# Sequence edits to a minibinder against a toxin-antitoxin repressor

The target is the cytotoxic translational repressor of a toxin-antitoxin stability system from Opitutae.

Target sequence: MRIEVIIAATVRDYLRRLAPEPRKLAKAALSSLPRGDTKPLTDEFTGFYRLRVGQHRFIYRYQTGRLEVIYAAPRALVYEYLAAHFREFLG

Starting minibinder: MTESEAFVVMILDAVESLYRKGYISEAQHRMFTAILERYLRELKSPDPEVRDDTVLKAQLLLALLGEIRRAAKAAQ

All structures and binding outcomes described here are computed predictions, not measurements.

1. The first mutant combines D52E and Q59G in binder helix 3. D52 forms a salt bridge with target R75, while Q59 lies against target Y71 and L77 and hydrogen-bonds to Y71 through the backbone. Predicted binding is much stronger, and this mutant becomes the working design. The longer E52 reaches target R52 and R57 as well as R75, and G59 keeps the backbone bond. Better charge pairing plausibly contributes, but the effects of the edits are not separated.

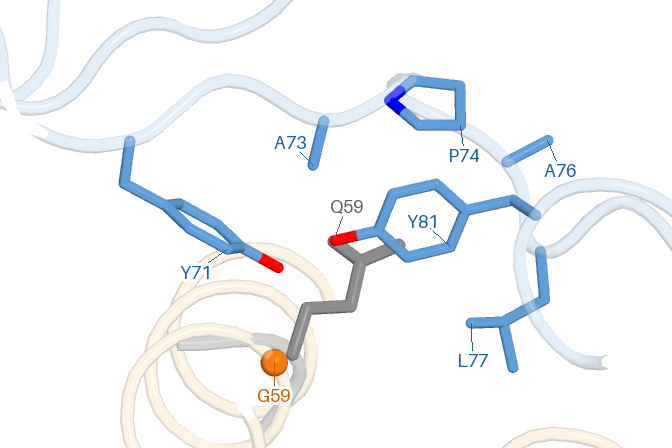
Q59G near target Y71, L77 and Y81, with the old side chain in gray, the new one in orange and target residues in blue. Dashes in these pictures mark polar contacts in a single prediction; only those that persist from model to model count as bonds in the text.

2. Y39N, in binder helix 2, replaces a tyrosine that rests on target E44 and hydrogen-bonds to it. The result is much weaker predicted binding, and the edit is dropped. N39 finds no stable partner, and the salt bridge from binder R38 to target D43 also disappears. Asparagine is probably too short to stand in for the ring and its hydroxyl.

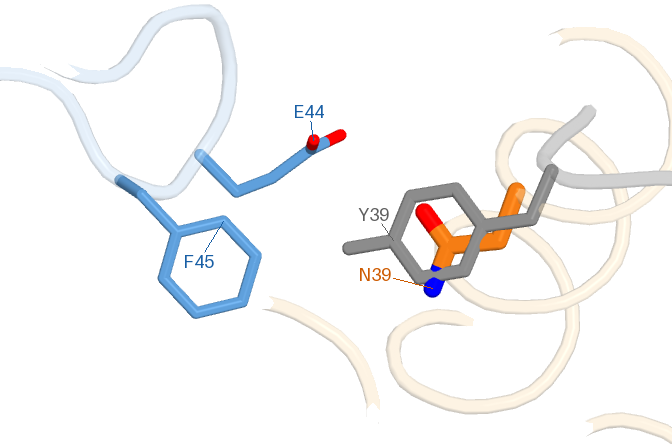
Y39N beside target E44 and F45.

3. E52D shortens the acid paired with target R52, R57 and R75, and G59L adds a side chain where only the backbone meets target Y71. Predicted binding weakens, so neither is kept. L59 touches target Y71, L77 and H85, but D52 makes only a backbone hydrogen bond to target R57. The lost salt bridges are a likely cause, though leucine may share responsibility.

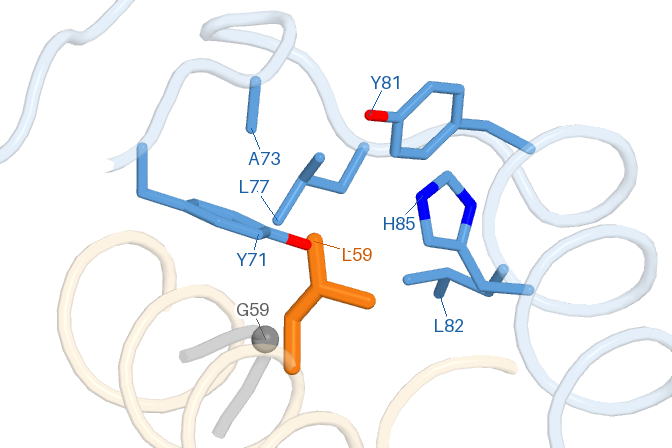
G59L among target Y71, L77 and H85.

4. R38Y replaces the arginine that pairs with target D43 and E44, and V55I enlarges a helix 3 residue resting on target L77. This mutant is predicted to bind much more weakly and is set aside. I55 preserves its contact, whereas Y38 only grazes D43. Removing a positive charge beside this acidic loop seems the likelier cause.

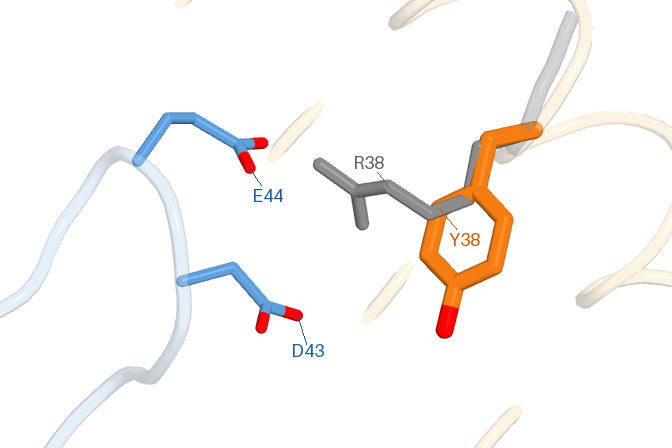
R38Y next to target D43 and E44.

5. L60F alters a helix 3 leucine that sits against target F45, I59 and Y71. Predicted binding is stronger, and F60 joins E52 and G59 in the working design. The ring keeps the leucine's partners and also reaches target F48 and I70, suggesting that it fills this largely aromatic pocket more completely.

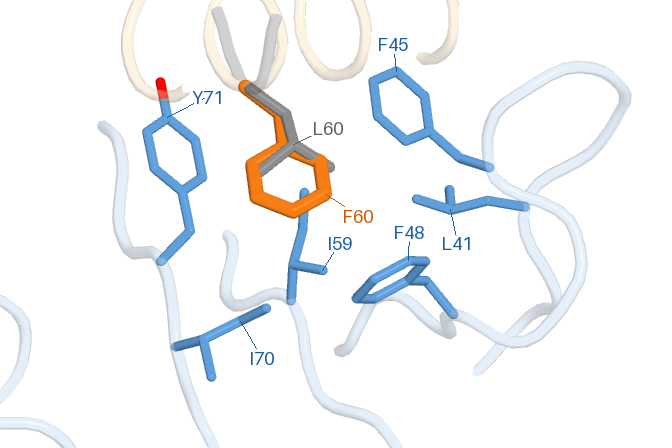
L60F among target F45, F48, I59, I70 and Y71.

6. E3I changes a helix 1 residue lying on target L77, and G59Y places a ring at the backbone contact with target Y71. Predicted binding is essentially unchanged, and the working design stands. I3 still meets L77. Y59 spreads over target Y71, A73, P74, L77, Y81 and L82 and hydrogen-bonds to the A76 backbone, while binder L56 loses contact with Y71. Position 59 apparently has room for bulk, but the added contacts bring no net gain in this pairing.

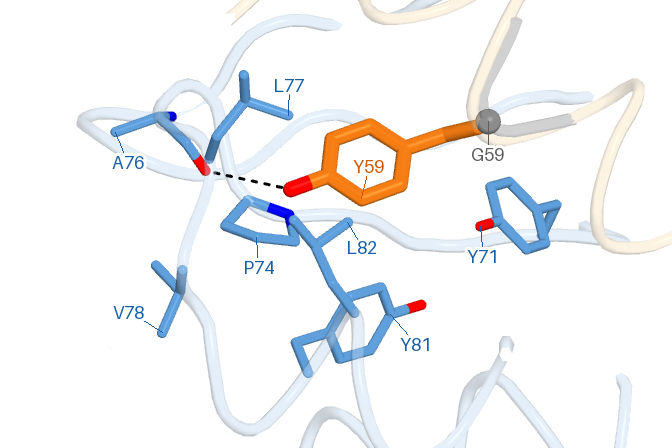
G59Y near target Y71, P74, A76, L77, Y81 and L82.

7. L18F enlarges a helix 1 residue touching target F89, and F60E puts an acid in place of the ring that spans the pocket around target F45 and Y71. Predicted binding becomes much weaker, and both edits are discarded. F18 shifts to target L90, E60 misses target F48 and I70, and binder F7 and I11 leave target F86. Burying a charge among nonpolar residues is probably costly, although L18F may contribute.

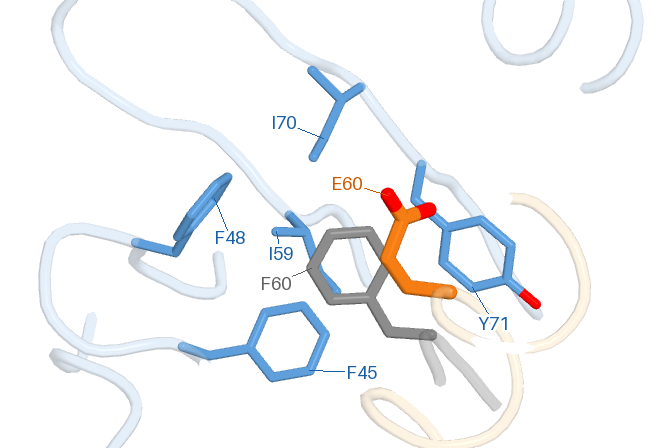
F60E amid target F45, F48, I59, I70 and Y71.

8. F60Y adds a hydroxyl to the ring that contacts target F45, F48, I59, I70 and Y71. The prediction shows little change in binding, so phenylalanine stays. Y60 retains these partners except F48, and binder L61 loses target F45. The pocket appears to accept either aromatic residue, with no net benefit from the hydroxyl.

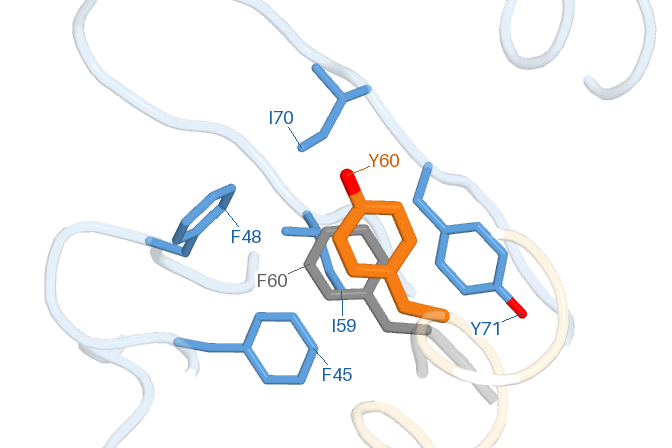
F60Y with target F45, F48, I59, I70 and Y71.

9. F60A removes the ring from that pocket. It comes with R69E, which reverses the charge of a helix 3 residue that lies on target E88 and F89 and hydrogen-bonds to the E88 backbone. Much weaker binding is predicted, and the mutant is not retained. A60 reaches only target F45 and Y71, and E69 has no lasting contact. An underfilled pocket and repulsion from E88 could each be responsible.

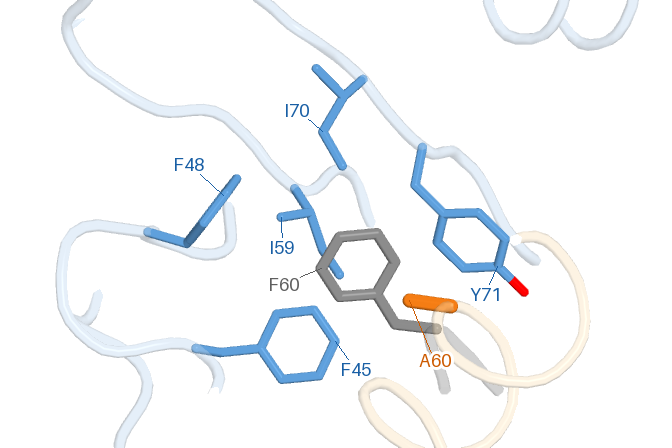
F60A facing target F45, F48, I59, I70 and Y71.

10. K21I changes a residue that just brushes target G91, and L62I reshapes a helix 3 leucine set against target H85, F86 and F89. Predicted binding is weaker, leaving the working design as it was. I21 has no steady partner, I62 keeps the leucine's neighbors, and binder R70 loses its salt bridge to target E88. Isoleucine's branching near the backbone may alter the fit, but the contacts do not settle the cause.

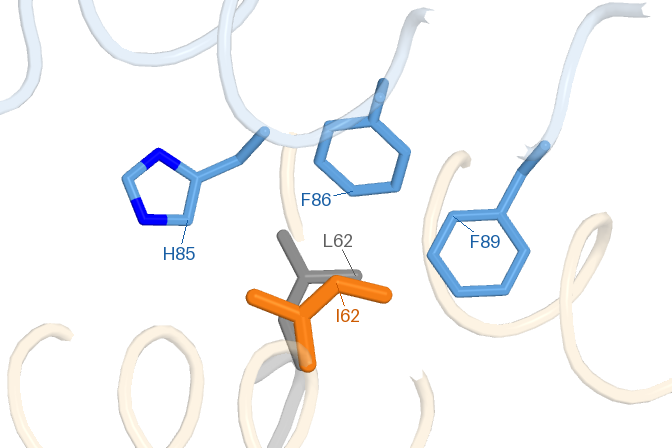
L62I beside target H85, F86 and F89.

11. R38E reverses the charge paired with target D43 and E44, and L61Y enlarges a helix 3 residue on target F45. Predicted binding is far weaker, and neither edit goes forward. Y61 keeps F45 and hydrogen-bonds to E44, but E38 disengages, and binder I35 and Y39 no longer lie against E44. As with mutant 4, losing the arginine is a plausible cause, here perhaps compounded by repulsion or crowding.

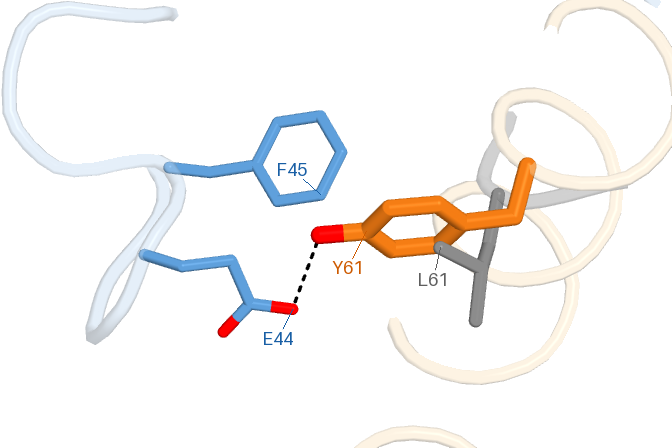
L61Y next to target E44 and F45.

12. R69M substitutes an uncharged chain for the arginine that lies along target E88 and F89 and bonds to the E88 backbone. Binding is predicted to stay about the same, and R69 remains. M69 keeps the packing without the hydrogen bond, which suggests that a long side chain suffices here even without a positive charge.

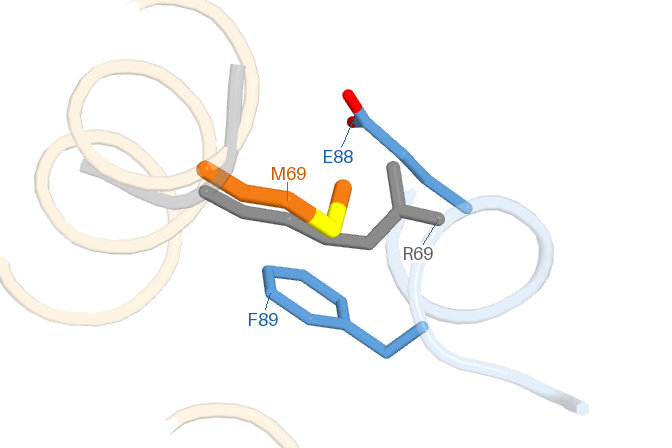
R69M alongside target E88 and F89.

13. E52L exchanges the acid paired with target R52, R57 and R75 for a nonpolar residue. The modelled binding is weaker, so E52 is retained. L52 merely rests on R75, and binder K57 loses its bonds to target T42 and D43. Because this edit is made alone, it supports a role for the negative charge among these arginines.

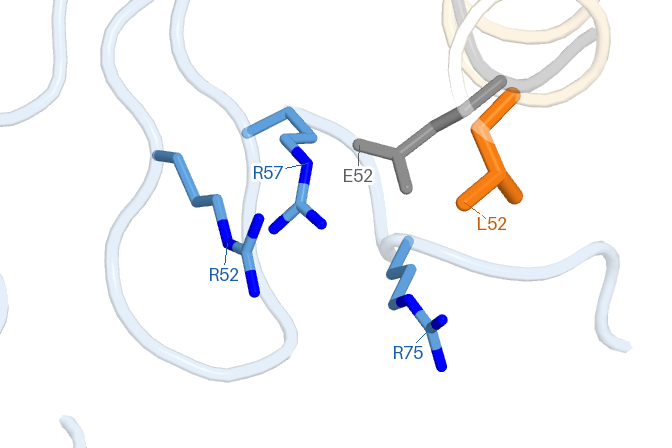
E52L near target R52, R57 and R75.

14. Y39R puts a positive charge in place of the tyrosine that lies against and hydrogen-bonds to target E44. Predicted binding is much weaker, and the edit is rejected. R39 does form salt bridges with target D43 and E44, but binder L61 loses target F45, as it does with Y39N. Both results suggest that tyrosine's shape supports local packing in a way that polar groups alone cannot replace.

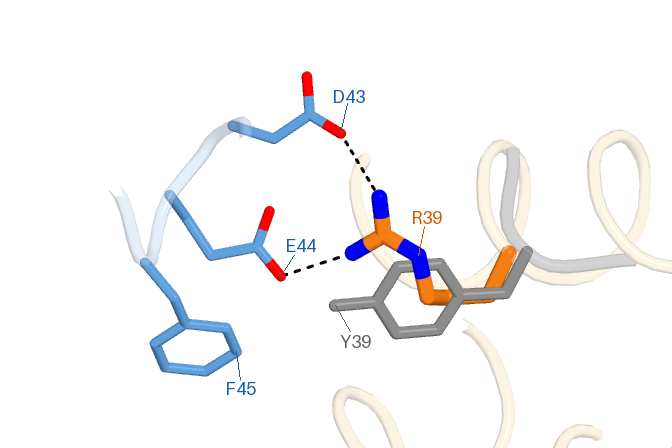
Y39R beside target D43, E44 and F45.

15. E3I and F7M both alter helix 1, where E3 touches target L77 and F7 touches target L77, L82 and F86. Predicted binding holds about level, and the working design is unchanged. I3 keeps L77, while M7 keeps L77 and L82 but misses F86. This end of the helix seems to tolerate other hydrophobic side chains.

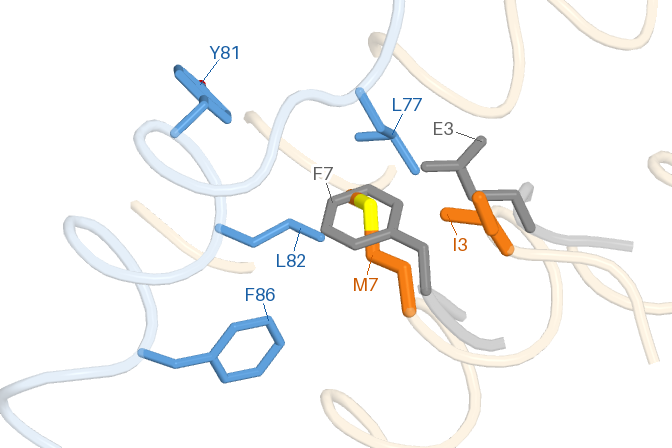
F7M and E3I near target L77, Y81, L82 and F86.

16. L18K and L65I change leucines that respectively rest on and lightly touch target F89. The pair gives weaker predicted binding and is not adopted. K18 hydrogen-bonds to the target L90 backbone instead, I65 makes no stable contact, and binder F7 and I11 lose target F86. Poorer nonpolar coverage of the target's C-terminal helix may explain the result.

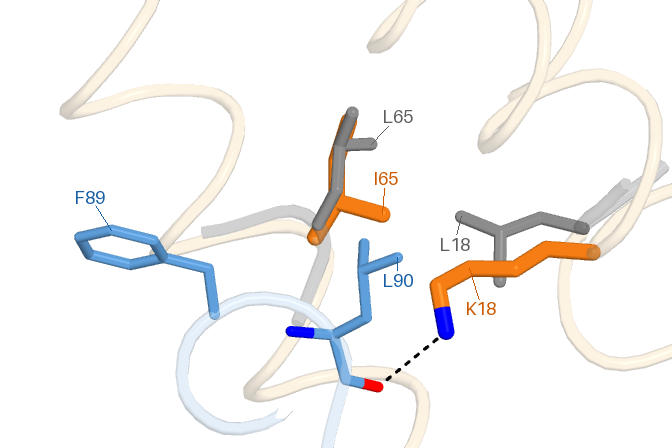
L18K and L65I near target F89 and L90.

17. E52T puts a short, neutral polar residue in place of the glutamate that bridges target R52, R57 and R75. Predicted binding again weakens, and the glutamate stays. T52 only skims target R57 and R75, and binder K57 loses target T42 and D43, as with E52L. Polarity without charge and reach appears insufficient.

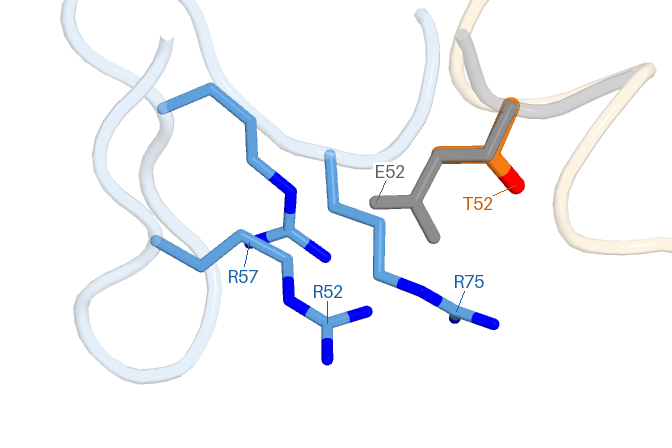
E52T facing target R52, R57 and R75.

18. I11P replaces a helix 1 residue lying on target F86, and K21M changes the lysine at the fringe of target G91. Weaker binding is predicted, and both are left out. Neither new residue holds a contact. Binder F7 loses F86, while binder A6 and M10 meet target Y79. Proline may distort the helix, although position 21 also changes in the weaker-scoring mutant 10 and cannot be excluded.

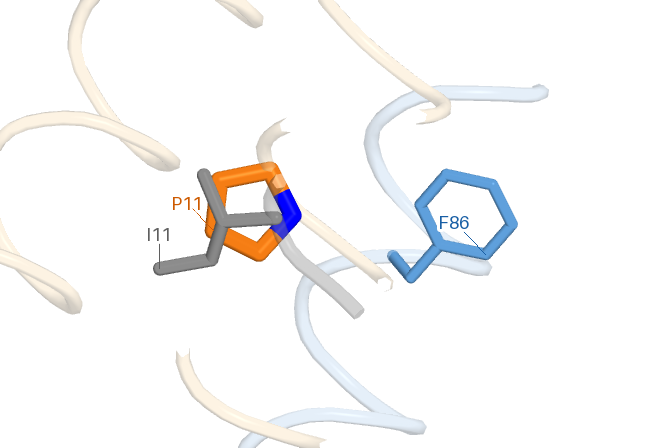
I11P next to target F86.

19. M10R introduces a charge at a helix 1 position that touches target F86. Predicted binding is about the same, and M10 is kept. R10 still lies against F86, probably through the nonpolar part of its long side chain.

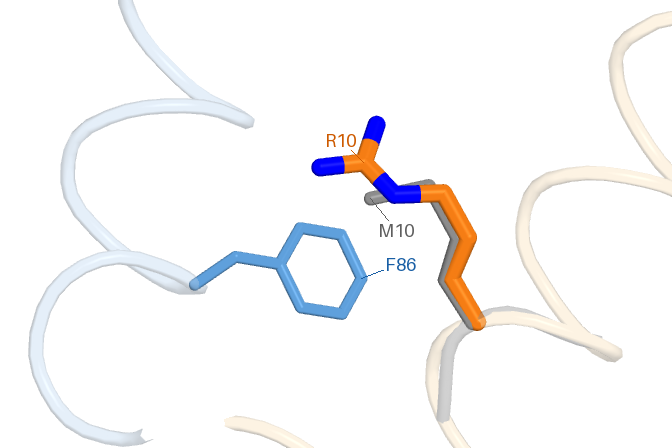
M10R against target F86.

The best design overall is mutant 5, which carries D52E, Q59G and L60F and is predicted to bind much more strongly than the starting design.

Final sequence: MTESEAFVVMILDAVESLYRKGYISEAQHRMFTAILERYLRELKSPDPEVREDTVLKAGFLLALLGEIRRAAKAAQ

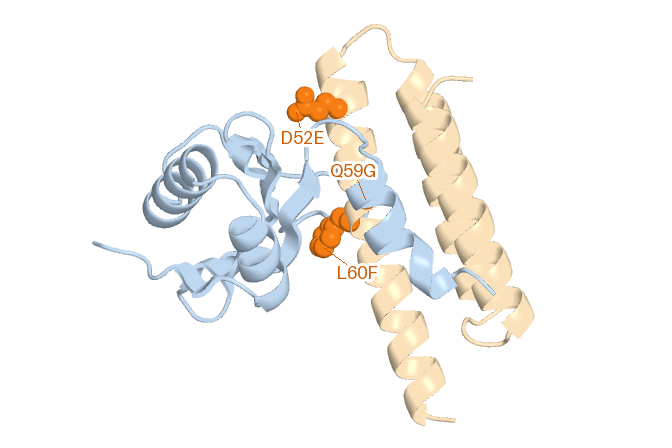
The final complex, with the target in pale blue, the binder in pale orange and the side chains that differ from the start as orange spheres.

Against this target, the predictions favor an aromatic residue at binder position 60, filling the pocket of target F45, F48, I59, I70 and Y71. They also favor glutamate at binder position 52, facing target R52, R57 and R75. At the acidic loop of target D43 and E44, they favor tyrosine at binder position 39 and probably arginine at 38, although the latter is changed only alongside other edits.

Nonpolar binder residues, including F7, I11, L18 and L62, cover target L77 and the C-terminal helix around F86 and F89, and the predictions favor keeping that surface intact. Binder positions 3, 7, 10, 59 and 69 allow some variation. The changes to avoid are neutral residues at binder position 52 and asparagine or arginine at 39. On the less direct evidence of paired edits, so are a small or acidic residue at 60, loss of the positive charge at 38 and proline within helix 1.